Side-chain changes in a nanobody against a Fusarium lectin

The target is a Fusarium protein of the Agaricus bisporus lectin type, or possibly one domain of it.

Target sequence: MPYTVKVRVYQTNQNAYFHWNEQNGVLSLYMSDSGTAGLLRFKNEEGKEAFSVAIGVHVYKPWLDIITGLADNITGAQSLPEYYGDPTDKTKRREATLTEQSVLNIDRRNITAKYRVKEGENLELDIIIG

Starting nanobody, numbered sequentially along the chain: QVQLQESGGGLVQPGGSLRLSCAASGSISGIYDLGWYRQDPGKGRELVALIRDDGKIKYAGSVKGRFTISRDNAKNTVYLEMSSLKPEDTAVYYCNAIVRVPDEAFFMFWGQGTQVTVSS

Predicted starting complex, target first:
């Protein structure tokens, strides 16, 4: 059975806007029972700040990771295979199955990603952009 | 939706060769990467080789020099030529596509897997 992920994005800073093409606040990520992944990329309107949120399921457990410090022209596709490389930091982070993370992006902007629903096959993920 | 079908696995002796094939069908216009991953019993799935739509290729260190990935764009098929096979190469090999779906999302799609067994 595929997993689905409902993604909600909250932007709490009135003076910043990150472009996010969502339709009705739901993104369906079709993942096998285990061993699959996806990546969501965020970039502000000026194109000067970016981050990505990698998500997936590993051994029937959801995982997430926040990637900061991205250049404008880097695509998320280049990062996804690194989660499956020889023992790398990204592979270890996928295998840790963290369901919540907060990191600072540029200008001390706090990015939080958290599964609000992490059980079953219908997952819900909140992304909070400070 | 992308569908991936692998073939070409089997039993070979150490030092032998195999060729794996993977045909992609369905919504293939968004494919960014095609590649091969493998999974040993009791371990996680790991990258073996990939080829991007711009032709750039990446190999895992453990297979570099022994495996060759190639792509036939007309057939939407990726191949893995495996030579100098070792018992450590025994695994289920999965075809994988990374597909761009809406502008800022990328998803992995997997085939069903094909068994490769290297044993004397």
């Amino acid at each position: 059975m595929p997993y689905t992920v409902k993604v909600r994005v909250y932007q709490t800073n009135q003076n910043a806007y990150f472009h996010w093409n969502e339709q009705n606040g739901v993104l369906s990520l079709y993942m096998s029972d285990s061993g699959t992944a996806g990546l969501l990329r965020f970039k502000n309107e000026e194109g000067k700040e970016a981050f990505s949120v990698a998500i997936g399921v590993h051994v029937y457990k959801p995982w997430l990771d926040i990637i900061t410090g991205l250049a404008d022209n880097i695509t998320g596709a280049q990062s996804l295979p690194e989660y499956y490389g020889d023992p790398t930091d990204k592979t270890k982070r996928r295998e840790a199955t963290l369901t919540e993370q907060s990191v600072l992006n540029i200008d001390r902007r706090n990015i939080t990603a958290k599964y609000r629903v992490k059980e079953g096959e219908n997952l819900e993920l909140d992304i909070i952009i400070g | 939706q992308v569908q991936l079908q692998e073939s070409g696995g089997g039993l070979v002796q150490p030092g032998g060769s195999l060729r794996l094939s993977c045909a992609a069908s369905g919504s293939i216009s968004g494919i960014y990467d095609l590649g091969w991953y493998r999974q040993d019993p009791g371990k996680g799935r790991e990258l073996v080789a990939l080829i991007r739509d711009d032709g750039k290729i990446k190999y895992a260190g453990s297979v570099k020099g022994r495996f060759t990935i190639s792509r036939d764009n007309a057939k939407n098929t990726v191949y893995l030529e495996m030579s100098s096979l070792k018992p450590e190469d025994t695994a289920v090999y999965y075809c994988n596509a990374i597909v761009r779906v809406p502008d800022e999302a990328f998803f992995m799609f997997w085939g069903q897997g094909t068994q490769v067994t290297v044993s004397s």

All structures and effects described here are computed, and none comes from experiment.

The first mutant combines I98W and F106I, both in the nanobody's CDR3. With these changes, the incumbent, here the starting design, is predicted to be by far the better binder. Originally I98 rests against A77, L80 and P81 of a target helix, while F106 touches target G76 and A77 and forms a backbone hydrogen bond with target L39. The mutant cannot be placed reliably on the target, so its contacts are unknown. Tryptophan may be too bulky for the helix surface, or the branched isoleucine may fit poorly at 106, but the two effects cannot be separated.

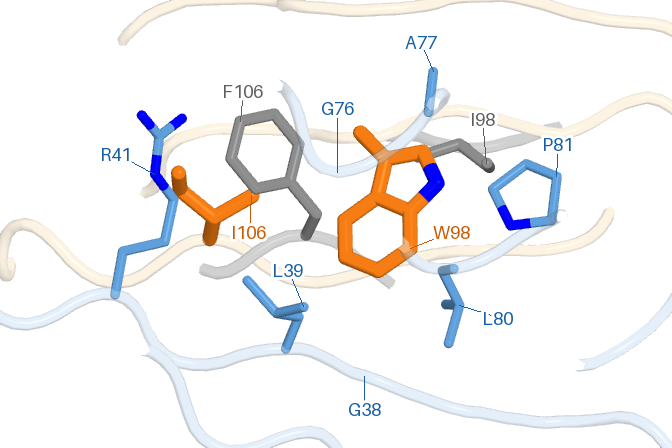
I98W and F106I near target L39, G76, A77, L80 and P81, with old side chains gray, new ones orange and target residues blue. These views use one predicted model apiece and draw its polar contacts as dashes; the discussion ignores those that don't recur across predictions.

The next mutant carries M108I in CDR3. Predicted affinity declines from that of the incumbent. The methionine lies against target A37, L80 and Y84, and its backbone hydrogen-bonds to T36 and A37. Isoleucine keeps the packing and adds target P81, but retains only the bond to A37. The whole nanobody shifts, its Y37 and L47 losing their hold on target Y84, and its L50 leaving P81. A side chain branched close to the backbone probably cannot settle where the slender, flexible methionine does.

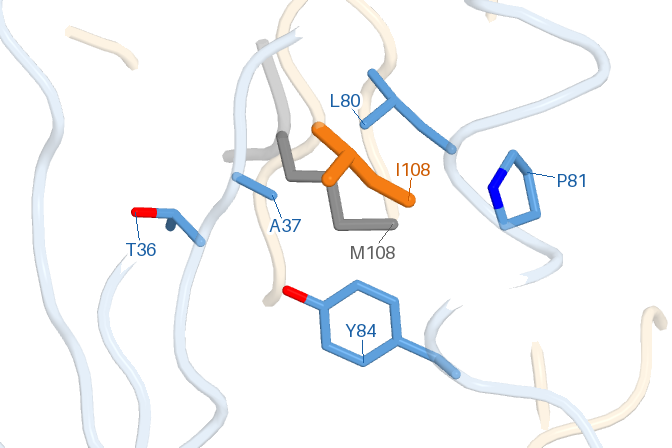
M108I with target T36, A37, L80, P81 and Y84.

The I98G mutant, altered in CDR3, is computed to bind much worse than the incumbent. With no side chain, glycine gives up the packing on target A77, L80 and P81 and makes no lasting contact. The nanobody moves, and again Y37, L47 and L50 lose their partners. The isoleucine appears to be a hydrophobic support that helps seat the rest of the binder against the helix.

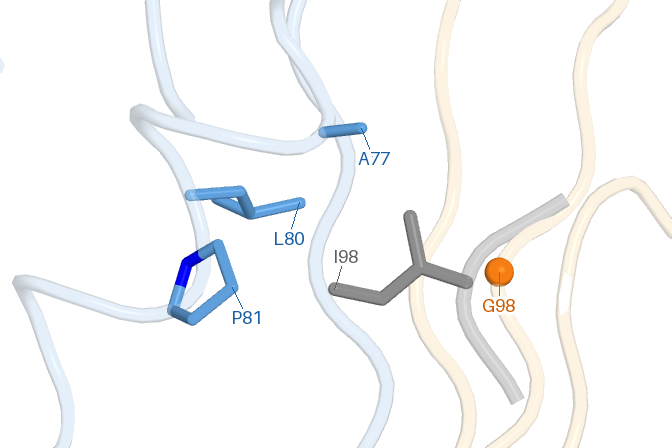
I98G with target A77, L80 and P81.

When M108L is applied in CDR3, binding is expected to weaken sharply. Leucine keeps the backbone bond to target A37 and touches L80, P81 and Y84, but loses methionine's packing on A37 and its bond to T36. The nanobody is displaced much as it is with isoleucine. Since two branched residues of about methionine's size both disturb the fit, this site seems to select for shape as well as hydrophobicity.

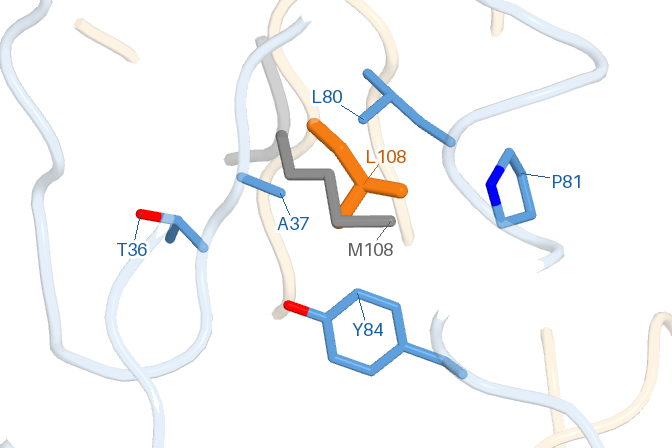
M108L with target T36, A37, L80, P81 and Y84.

The Y32P change, in CDR1, greatly hurts predicted binding. The tyrosine leans on target A77, whereas proline has no stable contact. New interactions elsewhere, including a salt bridge from nanobody E104 to target K43, do not compensate. One lost contact is a thin explanation for so large an effect. Proline also restricts the backbone and removes an amide hydrogen, so it may distort the loop.

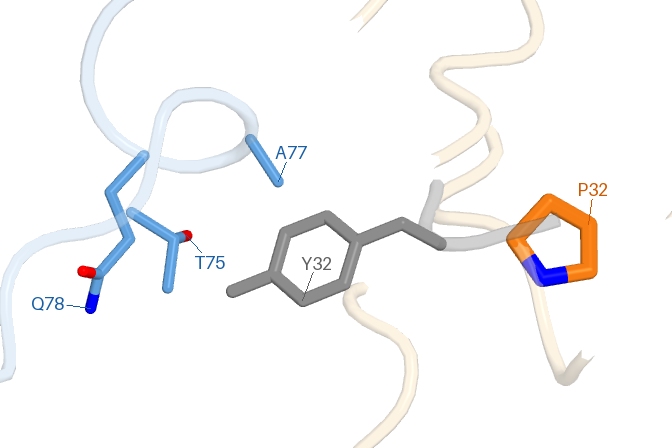
Y32P with target T75, A77 and Q78.

Relative to the incumbent, the CDR1 change D33A seems in the model to favor complex formation. The nanobody's aspartate only grazes target P81, and the alanine has no persistent contact. Nearby, nanobody F106 gains target T75, while both it and Y32 draw away from A77. These exchanges do not clearly explain the gain. Possibly it helps to remove a charge that has no partner beside a nonpolar surface. D33A is carried forward in the new incumbent.

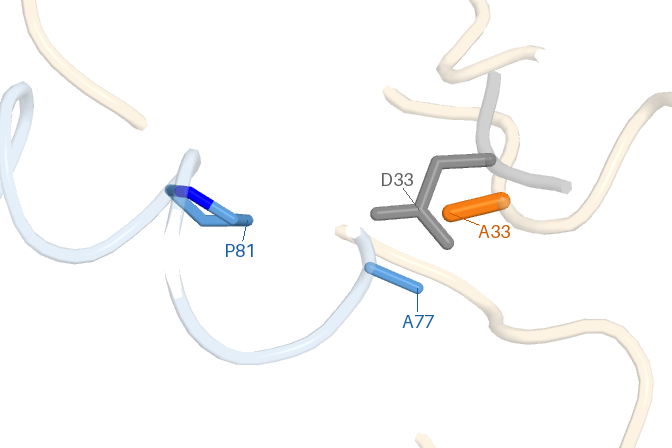
D33A with target A77 and P81.

If E104R is made in CDR3, the mutant is predicted to roughly match the incumbent. The glutamate forms salt bridges with target R41 and K43. Arginine gives these up and touches target H19, while keeping the packing and backbone hydrogen bond with R41. Nanobody Y32 also gains contacts with target A77 and Q78. Tolerance of a charge reversal suggests that the salt bridges add little overall in this setting, or that the new contacts offset their loss. E104 stays.

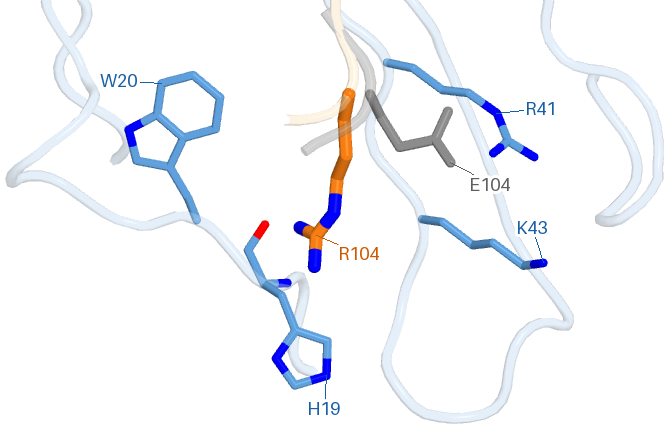
E104R with target H19, W20, R41 and K43.

For F106L, in CDR3, the computed affinity shows no real departure from the incumbent. Both residues make the backbone bond to target L39 and lie against L39 and R41. Leucine exchanges the ring's contacts with target T75 and G76 for one with A77. An aromatic ring is apparently unnecessary here, but the change offers no advantage and is not kept.

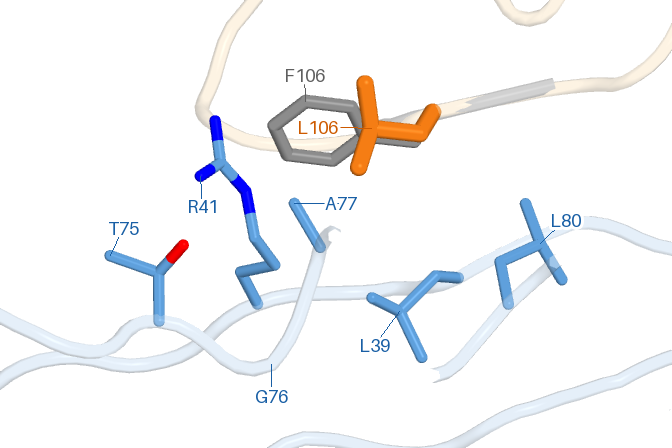
F106L with target L39, R41, T75, G76 and A77.

A mutant pairing E104D with F106D in CDR3 is judged computationally to bind better than the incumbent. D104 keeps the backbone bond to target R41 and touches W20, though the glutamate's salt bridges are gone. D106 keeps the backbone bond to target L39 and, of the ring's packing partners, only G76. Nanobody Q1 also gains packing and a hydrogen bond with target Y30. Short acidic side chains may suit the positive surroundings of target R41 and K43, but neither change can be credited alone. Both enter the incumbent.

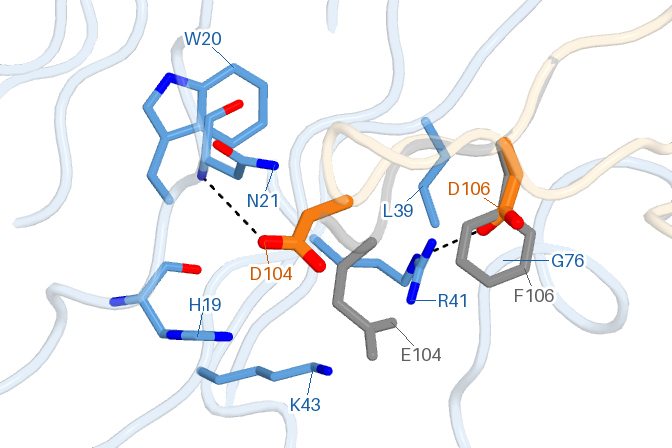
E104D and F106D with target W20, L39, R41, K43 and G76.

With F107L in CDR3, the hold on the target is expected to weaken. The phenylalanine spreads across L27, L29 and G38 on the target's strands, while leucine reaches only L29. Nanobody Q1 also loses target Y30. A broad, flat ring probably covers this hydrophobic patch more fully, helped by the glycine, which leaves the target's backbone open to approach.

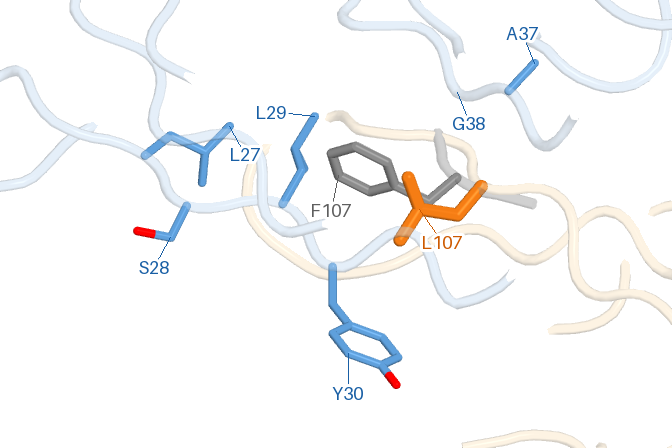
F107L with target L27, L29 and G38.

Together, the CDR3 changes D104M and A105L are predicted to hurt binding severely. Methionine preserves the backbone bond to target R41 but loses the aspartate's contact with W20. Where alanine only brushes target L39 and L40, leucine presses on L29 and L40 and gains a backbone hydrogen bond to R41. Farther off, nanobody Q1 loses target Y30, and nanobody R45 trades a hydrogen bond to target S32 for a salt bridge to target D33. Crowding at 105 or loss of the acid at 104 could be responsible.

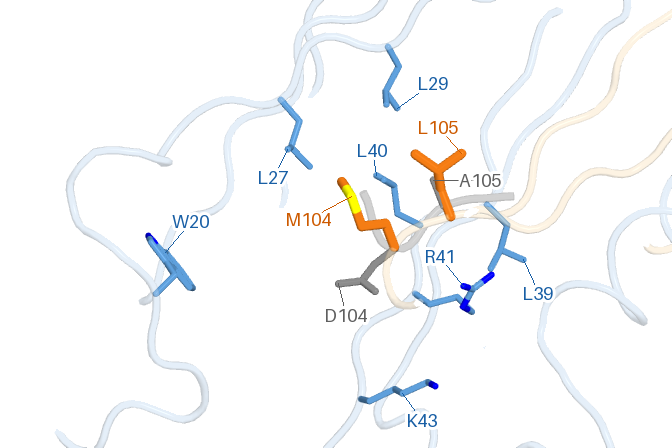
D104M and A105L with target W20, L29, L39, L40 and R41.

Relative to the incumbent, R52K in CDR2 with A105H in CDR3 seems in the model to strongly disfavor complex formation. The arginine rests on target Q78, which lysine scarcely reaches. Histidine, unlike the lightly touching alanine, packs against target L40 and R41 and hydrogen-bonds to the R41 backbone, but neighboring nanobody D104 loses its own backbone bond to R41. Both mutants that enlarge 105 fare badly, hinting at limited room, although each carries a second change that could be the cause.

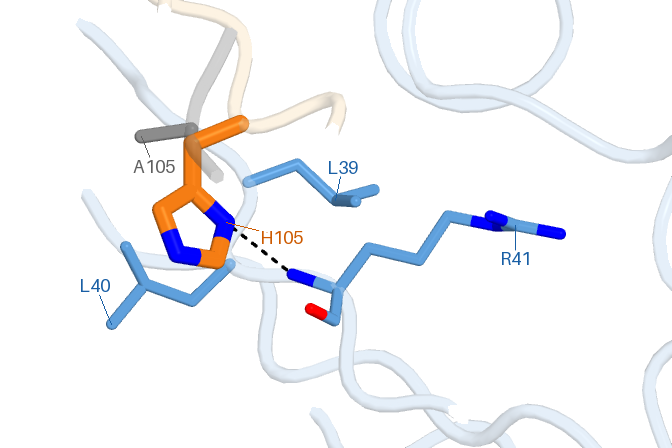
A105H with target L39, L40 and R41.

If V101Y is introduced into CDR3, the incumbent is predicted to remain the better binder. Neither valine nor tyrosine makes sustained contact with the target, and the mutant even gains some packing elsewhere, such as nanobody R100 on target T75. The contacts do not explain the decline, which might arise from an altered loop conformation.

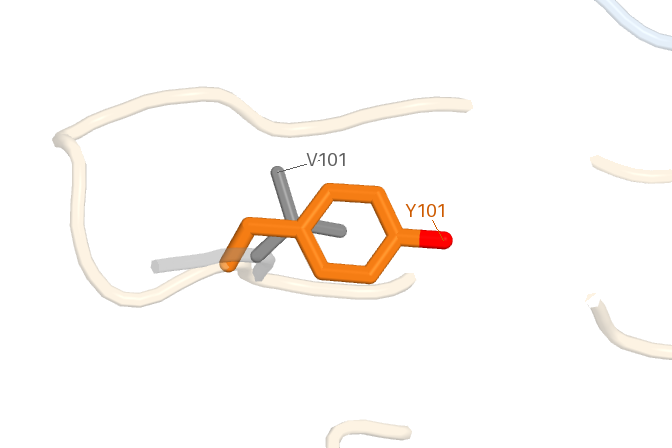
V101Y, with no target residue near enough to be drawn.

For Y32E in CDR1, predicted affinity improves over the incumbent. The tyrosine's packing on target A77 gives way to a hydrogen bond from glutamate to T75, just before the helix. Nanobody D104 also gains a salt bridge with target R41. A flexible hydrogen-bond acceptor seems to suit this polar spot. The result also suggests that proline's earlier penalty has more to do with the backbone than with losing the ring. Y32E joins the incumbent.

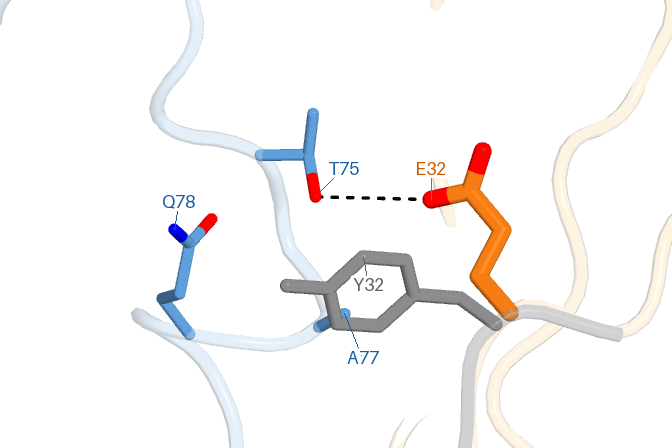
Y32E with target T75, A77 and Q78.

The D106T mutant, altered in CDR3, is computed to bind far worse than the incumbent. By this stage the aspartate hydrogen-bonds to the backbone of target G76, at the start of the helix, where exposed amide groups commonly welcome a carboxylate. Threonine loses that bond, though it keeps the backbone bond to target L39 and packs on G76 and L80. The salt bridge from nanobody D104 to target R41 also disappears. Phenylalanine and leucine serve adequately in an earlier background, so the cost may reflect threonine's branching next to the backbone as well as the missing carboxylate.

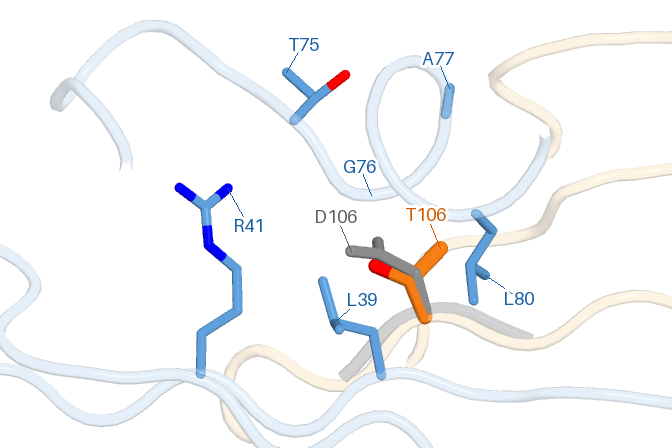
D106T with target L39, R41, G76 and L80.

When F109E is applied in CDR3, binding is expected to weaken. The phenylalanine lies against target Y30, and glutamate finds no regular partner. The neighbors loosen too, with nanobody F107 leaving target L27 and M108 no longer packing on A37. The aromatic contact probably helps hold this stretch of the loop against the target.

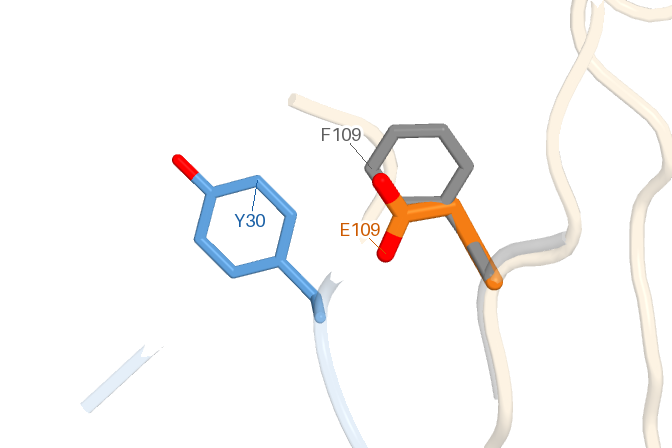
F109E with target Y30.

The best design overall is the incumbent carrying Y32E, D33A, E104D and F106D. It is predicted to bind far better than the starting nanobody, and its interface is modelled with confidence.

Final sequence: QVQLQESGGGLVQPGGSLRLSCAASGSISGIEALGWYRQDPGKGRELVALIRDDGKIKYAGSVKGRFTISRDNAKNTVYLEMSSLKPEDTAVYYCNAIVRVPDDADFMFWGQGTQVTVSS

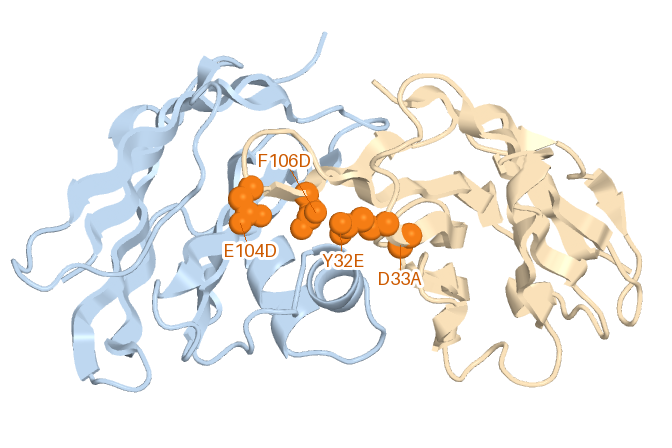
The whole final complex, with the target pale blue, the nanobody pale orange and the side chains that differ from the start as orange spheres.

The predictions favor a binder whose CDR3 follows the target's strand, with backbone hydrogen bonds from positions 104, 106 and 108 to target R41, L39 and A37. Its hydrophobic anchors are best left as they are: isoleucine at 98 against the helix, unbranched methionine at 108 among target A37, L80 and Y84, and phenylalanines at 107 and 109 on the target's L27–L29 patch and Y30. These accompany a seating in which nanobody Y37 and L47 meet target Y84 and L50 meets P81.

Around these anchors, the predictions favor acidic side chains with suitable partners: glutamate at 32 for target T75, and the aspartate pair at 104 and 106 for R41 and the G76 backbone. Alanine is preferred to aspartate at 33. They disfavor proline at 32, glycine at 98, tyrosine at 101, threonine at 106, leucine at 107, branched replacements at 108 and glutamate at 109. Extra bulk at 98 or 105 also looks unpromising, though that evidence comes only from paired changes.